Q: What is the target?

A: A D-lactate dehydrogenase from Sphingobacteriaceae, possibly just one domain. The binder is a nanobody.

Q: Here are the sequences.

Target: MRAVAYSIRSFEKEPLAKANHKKHEITLISNELGIETAEYATGKEVVIISDKDKVTLDVIEKLAALGIKFITSRSLTLEHIDEKAAALHDIKLASISVSNADSATMDAKSFYSKIANDTIHNLDYWQNTKCNGDSCTISQDCESHIIAGEFQSRIDQNPA

Starting nanobody: QVQLVETGGGSVQAGDSLTLSCAASERTLSDYDIGWYRQVPGKEREPVAALWPYFGITNYADSVEGRFTISRDNAKNTMYLRMSSLKPEDTAVYYCAALNPESGDGPYTYWGQGTQVTVSS

In silico complex, binder last:
């Protein structure tokens, strides 16, 4: 998928590159998402953000006009996104889930890798649910790729 | 240098709640990765909770998830561990820790002196 990631810091770049393995075309920028910077999403399908990026109604309208279909946030919640506006424009939302399975090593390296992997998993899921001309239909098999999270926007996988 | 000072430890009964505080000497805590660790005598220090402020994410050891809450107050430069539904297995010395994420992905650099939490049956 073609994506732009906003609010990227230096310590995120290597983990994200390793998780991506050149699967998706991800442009990394340090700018926060706002009205003035939404234009960097031109030609993209996915916007990747942090909880510092306030995605208001007007930002969503601009992203929708640019053809953005997906927003994933490197956060556990989506409180910084106008979910109602996103739904009105058929923009699907995702957050990330932090597994506690490896609690013995709650170190920065493991954590940053986990965040990056979950972010790429959201892109992988959306790429697969687009059902690019194969036998994947609006079915339980497509839904089995849903990444666990707090919001049901990923349950909206019965796409038209 | 960042100095971390823990308070709020003590003895309680199983099922009780207790809140630990960790005050930092400087106003750099808002940018730092922060965590709580605990150590039972004769065992290695183990992670309990972490807060990753750049991502707005918290995570917990499986043994405490749903019972413990890590939080911070940036205005007071203080972080907290609220412990509820305490069990005798939670008895340990609790440490707060901090790391500047811009200095790399190494282990936590700054540590408090520890505070004892004892939970009786």

Where is the site?

A: It spans target residues S7 to P15, S50 to K52, R74, L76 and much of I96 to I115, in both helices and loops. Numbering is sequential along each chain, with no antibody scheme. All structures are modeled, and every statement about binding is a prediction drawn from them, not a measurement.

Q: The first step mutates the nanobody's CDR2: F55D. What happens?

A: Predicted affinity falls sharply, and no reliable pose emerges. F55 lies against the target's F11, E12, R74, F111, Y112 and I115. Aspartate probably fails because it puts a charge into largely hydrophobic surroundings and fills less space.

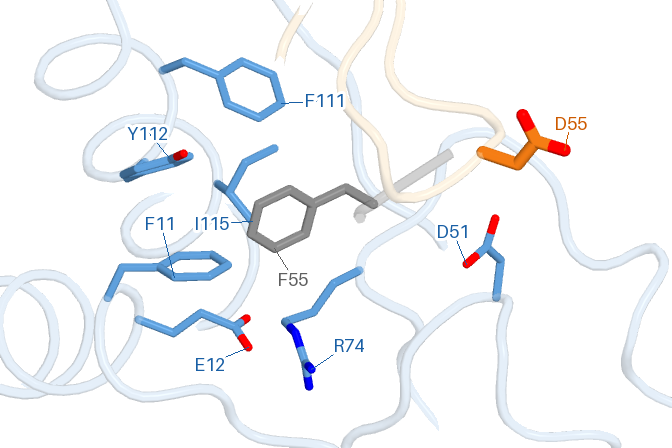
F55D overlaid on the earlier pose near target F11, F111 and Y112, with the old side chain gray, the new orange and target residues blue. Each close-up shows one of several predicted models, with close polar atoms joined by dashes; some don't hold up in repeat predictions, and the text doesn't count them.

Q: What about D33F, in CDR1?

A: It comes out far behind in the prediction, with its placement uncertain. D33 hydrogen-bonds to the target's Y112, which a phenylalanine side chain cannot do.

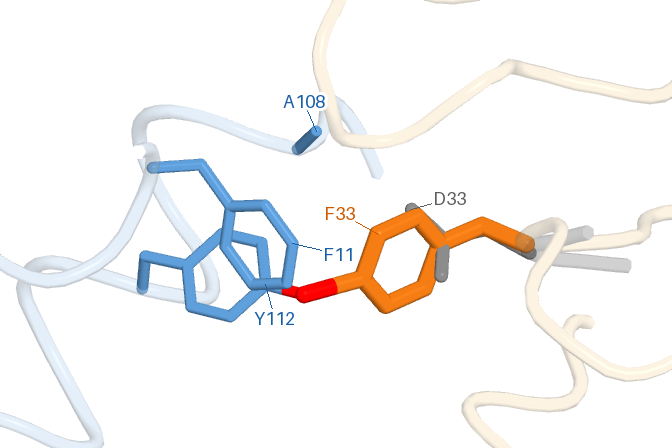
D33F with target F11, A108 and Y112.

Q: And E102W, in CDR3?

A: Predicted affinity is much lower, without a dependable pose. E102 forms a salt bridge with the target's R9, hydrogen-bonds to S10 and touches F11. Tryptophan removes the negative charge and adds bulk, and either could be costly.

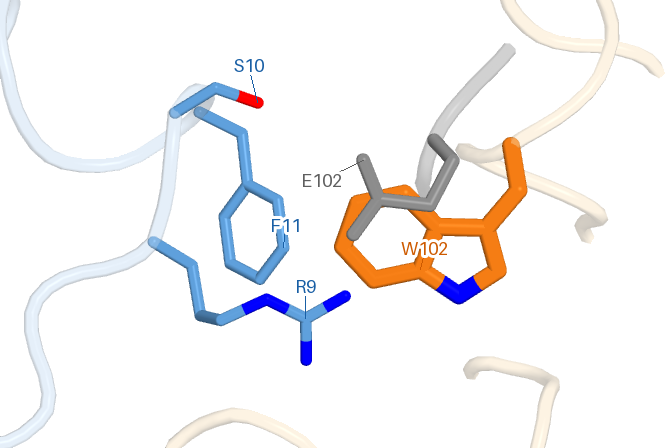
E102W overlaid on the earlier pose, with target R9, S10 and F11.

Q: How does N59F in CDR2 fare?

A: It is expected to reduce affinity greatly, and the model cannot settle on a complex. N59 rests against the target's M106. A ring might suit methionine, so the contacts leave this unexplained; crowding is one possibility.

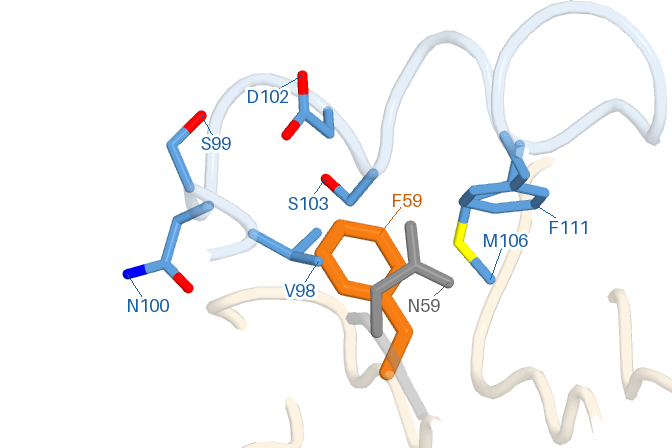
N59F with target V98, N100, M106 and F111.

Q: What does G106Y in CDR3 do?

A: Predicted affinity rises. The glycine has no consistent contact, whereas tyrosine reaches the target's A108, K109 and Y112, plausibly covering helix surface that was unused. The binder's Y54 also gains a hydrogen bond to target R74. This becomes the working design.

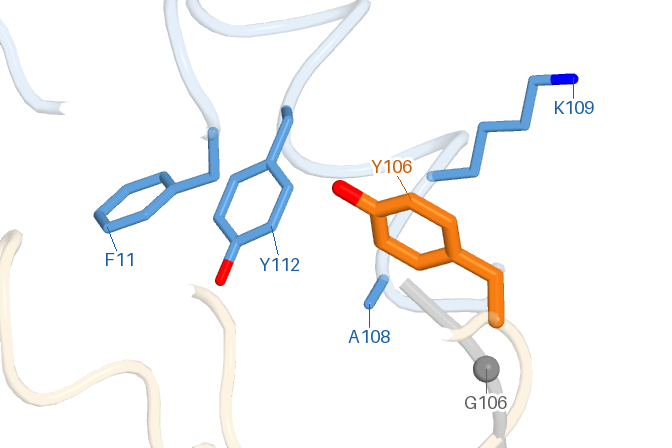
G106Y with target A108, K109 and Y112.

Q: On that background, what about Y54W in CDR2?

A: It comes out ahead in the prediction and joins the working design. Tyrosine hydrogen-bonds to the target's R74 and S7 backbone. Tryptophan gives up those bonds, but hydrogen-bonds to target E12 and lies against S7. It keeps the contacts with R9, F11 and K52, including a backbone hydrogen bond to that lysine. The broader ring and its NH donor may fit this partly polar patch better.

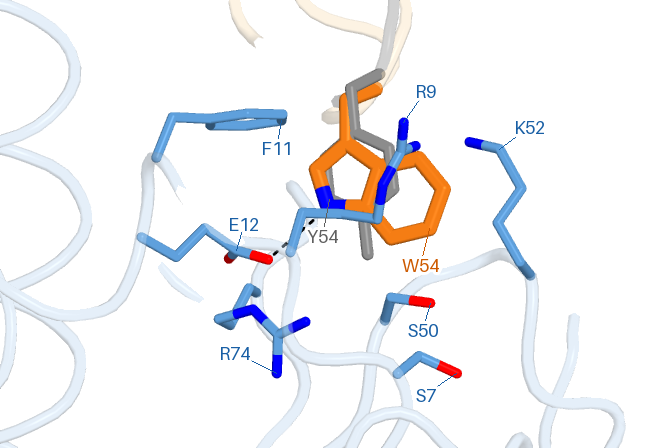
Y54W with target S7, R9, F11, E12 and K52.

Q: And W52L, in the same loop?

A: Predicted affinity falls steeply. The binder's W52 spans target M106, D107, A108 and F111, while leucine meets only F111 and Y112. The binder's F55 and I57 both lose F111, although I57 picks up I115. This suggests that the large ring also helps position its neighbors.

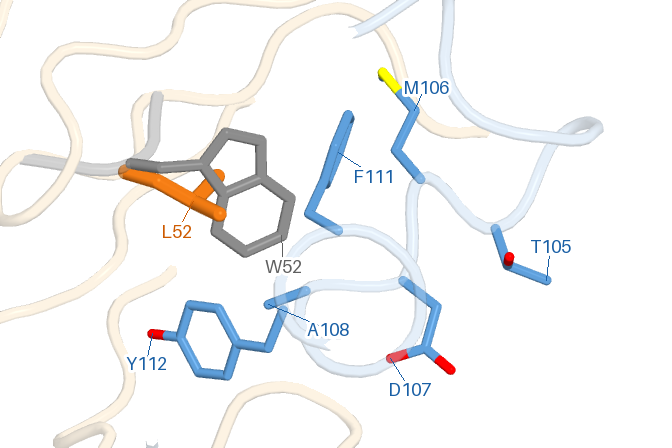
W52L with target M106, D107, A108, F111 and Y112.

Q: What comes of A50E, also in CDR2?

A: A large drop in predicted affinity, with no trustworthy pose. A50 sits against the target's M106, where a longer, charged side chain probably lacks room or a polar partner.

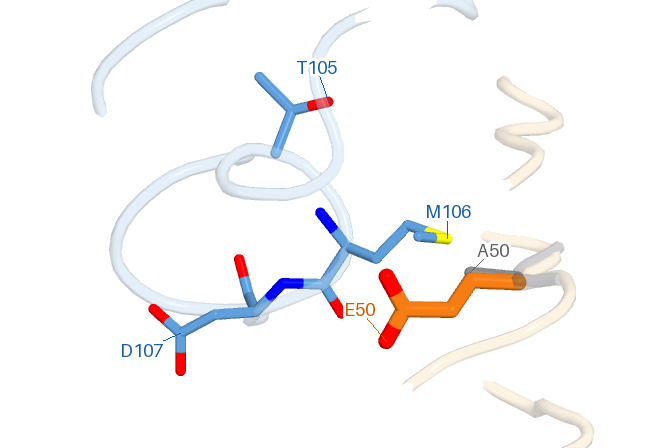
A50E overlaid on the earlier pose, with target T105, M106 and D107.

Q: What about D33I?

A: It lands far behind the working design in the prediction, its binding geometry unresolved. Isoleucine is smaller than phenylalanine, but equally unable to replace the hydrogen bond to target Y112.

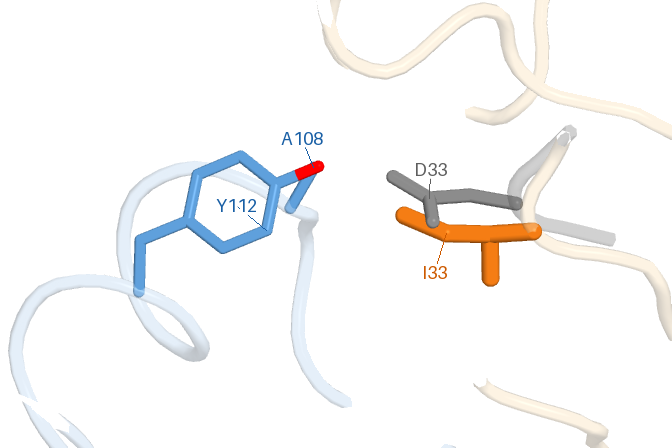
D33I with target A108 and Y112.

Q: And D33F again, now with G106Y+Y54W present?

A: Predicted affinity is again much lower, and the pose doubtful. Both replacements point to a need for a polar partner for target Y112, though neither separates that bond from aspartate's charge or small size.

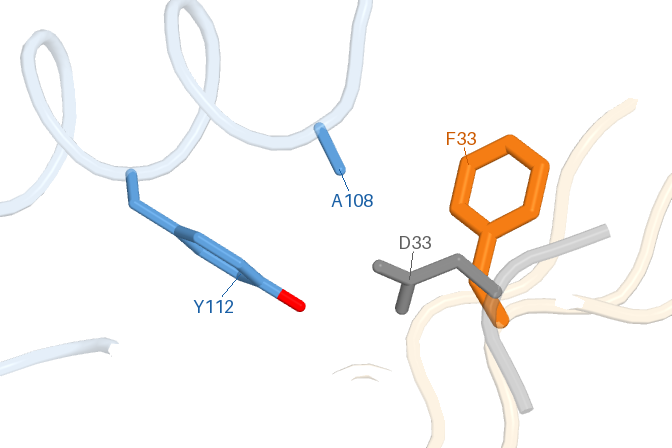
D33F with target A108 and Y112.

Q: How does W54K compare?

A: It is expected to reduce affinity substantially. The tryptophan's packing and its bond to target E12 disappear, and the new lysine sits near the target's K52. Repulsion between positive charges likely compounds the loss of the ring.

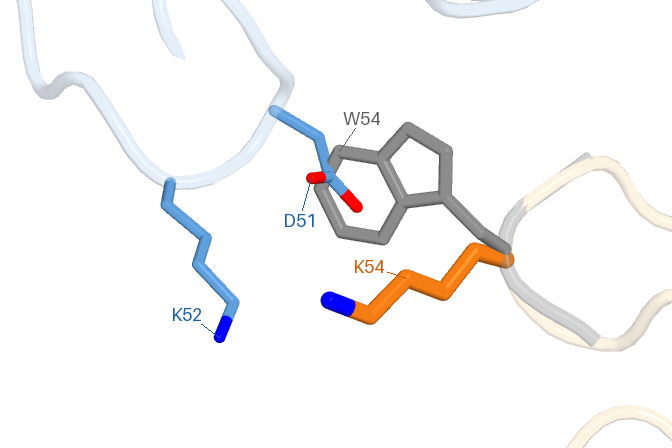
W54K near target D51 and K52, with the old binder overlaid on the new pose.

Q: What does F55G do?

A: It comes out far behind in the prediction, with no convincing placement. Glycine removes the ring that meets the target's F11, F111, Y112 and I115. It adds no charge, so lost packing may explain much of the F55D result too.

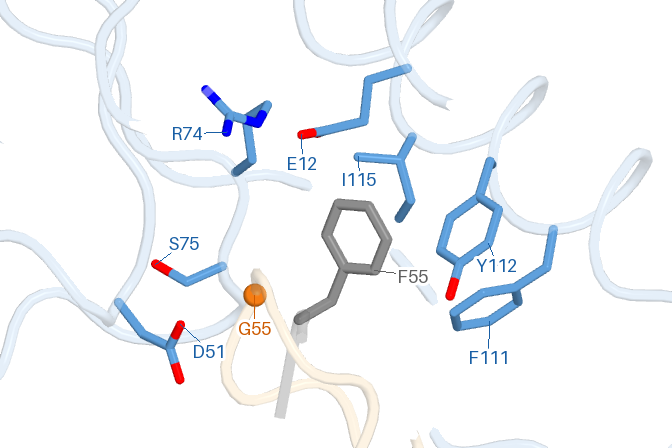
F55G with target E12, R74, F111, Y112 and I115.

Q: And I57M, in CDR2?

A: Predicted affinity is essentially unchanged, so the working design keeps isoleucine. I57 touches the target's L76 and F111, and methionine extends to S75, I96, V98 and I115 as well. Wider contact brings no clear gain, perhaps because a flexible chain costs more to hold still.

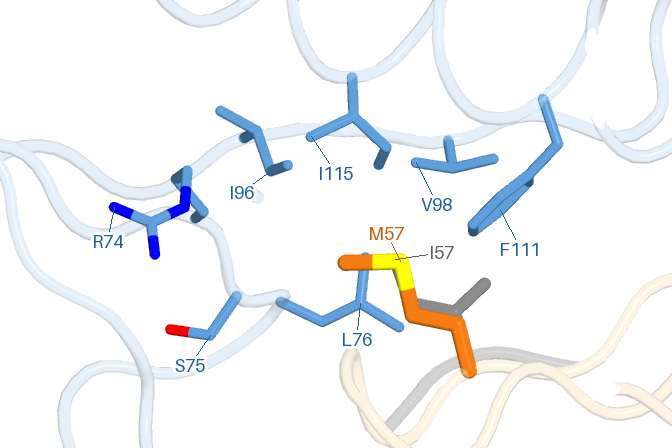
I57M with target L76, I96, V98, F111 and I115.

Q: What about I57K?

A: Predicted affinity falls a long way. Lysine lies along the target's L76, V98 and F111 and hydrogen-bonds to N100. The binder's N59 trades its contact with target M106 for a hydrogen bond to T105, and F55 loses target R74. The new bonds apparently cannot pay for a charge in a greasy patch that accepts isoleucine or methionine.

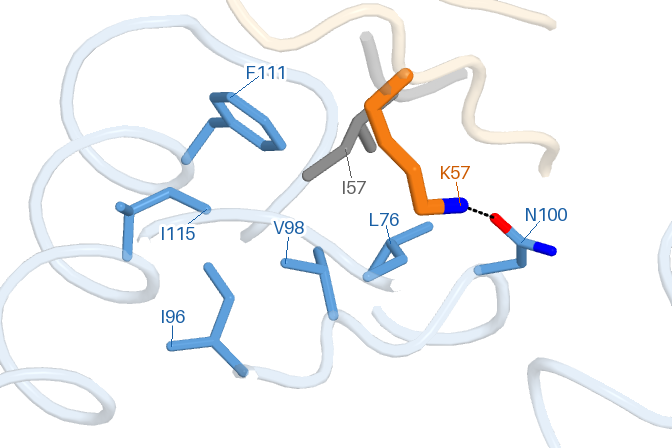
I57K with target L76, V98, N100 and F111.

Q: And L99R, in CDR3?

A: It is expected to enhance affinity, and it enters the working design. Leucine only grazes the target's A108, while arginine settles against it. However, the binder's F55 loses target F11, and N59 loses target M106. With no salt bridge appearing, the contacts only partly explain the gain.

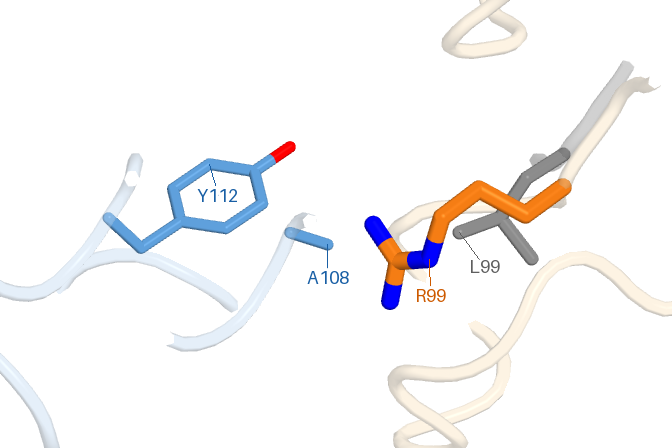
L99R with target A108 and Y112.

Q: Which design is best overall?

A: The one carrying Y54W+L99R+G106Y. Its predicted affinity is far higher than the starting nanobody's, and its interface is modeled with confidence.

Final nanobody: QVQLVETGGGSVQAGDSLTLSCAASERTLSDYDIGWYRQVPGKEREPVAALWPWFGITNYADSVEGRFTISRDNAKNTMYLRMSSLKPEDTAVYYCAARNPESGDYPYTYWGQGTQVTVSS

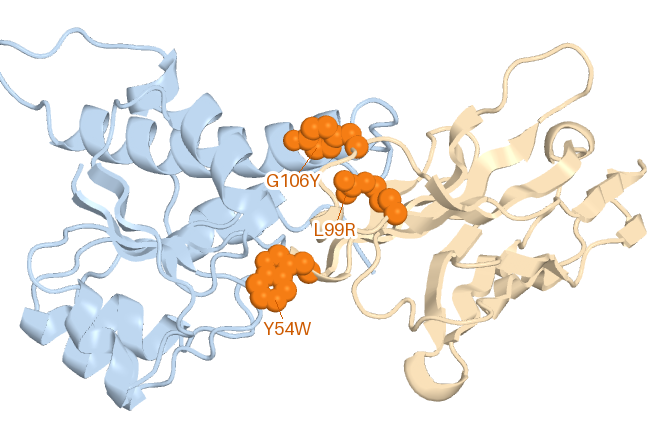
The whole final complex, with the target pale blue, the binder pale orange and the side chains that differ from the start as orange spheres.

Q: So what does this target want from a binder?

A: The predictions favor an aromatic CDR2: W52 across target M106 to F111, F55 against F111, Y112 and I115, and W54 beside F11, bonding to E12. Binder position 57 suits isoleucine or methionine against target L76 and F111. Around this core, they favor keeping the acidic D33 for target Y112 and E102 for target R9 and S10. In CDR3, R99 and Y106 supply long or broad side chains against the helix around target A108.

They disfavor shrinking the rings at binder positions 52 and 55, replacing either acid with a hydrophobic residue, and putting lysine at 54 or 57. Beside the target's M106, they favor keeping A50 and N59 and avoiding the larger glutamate and phenylalanine tried there.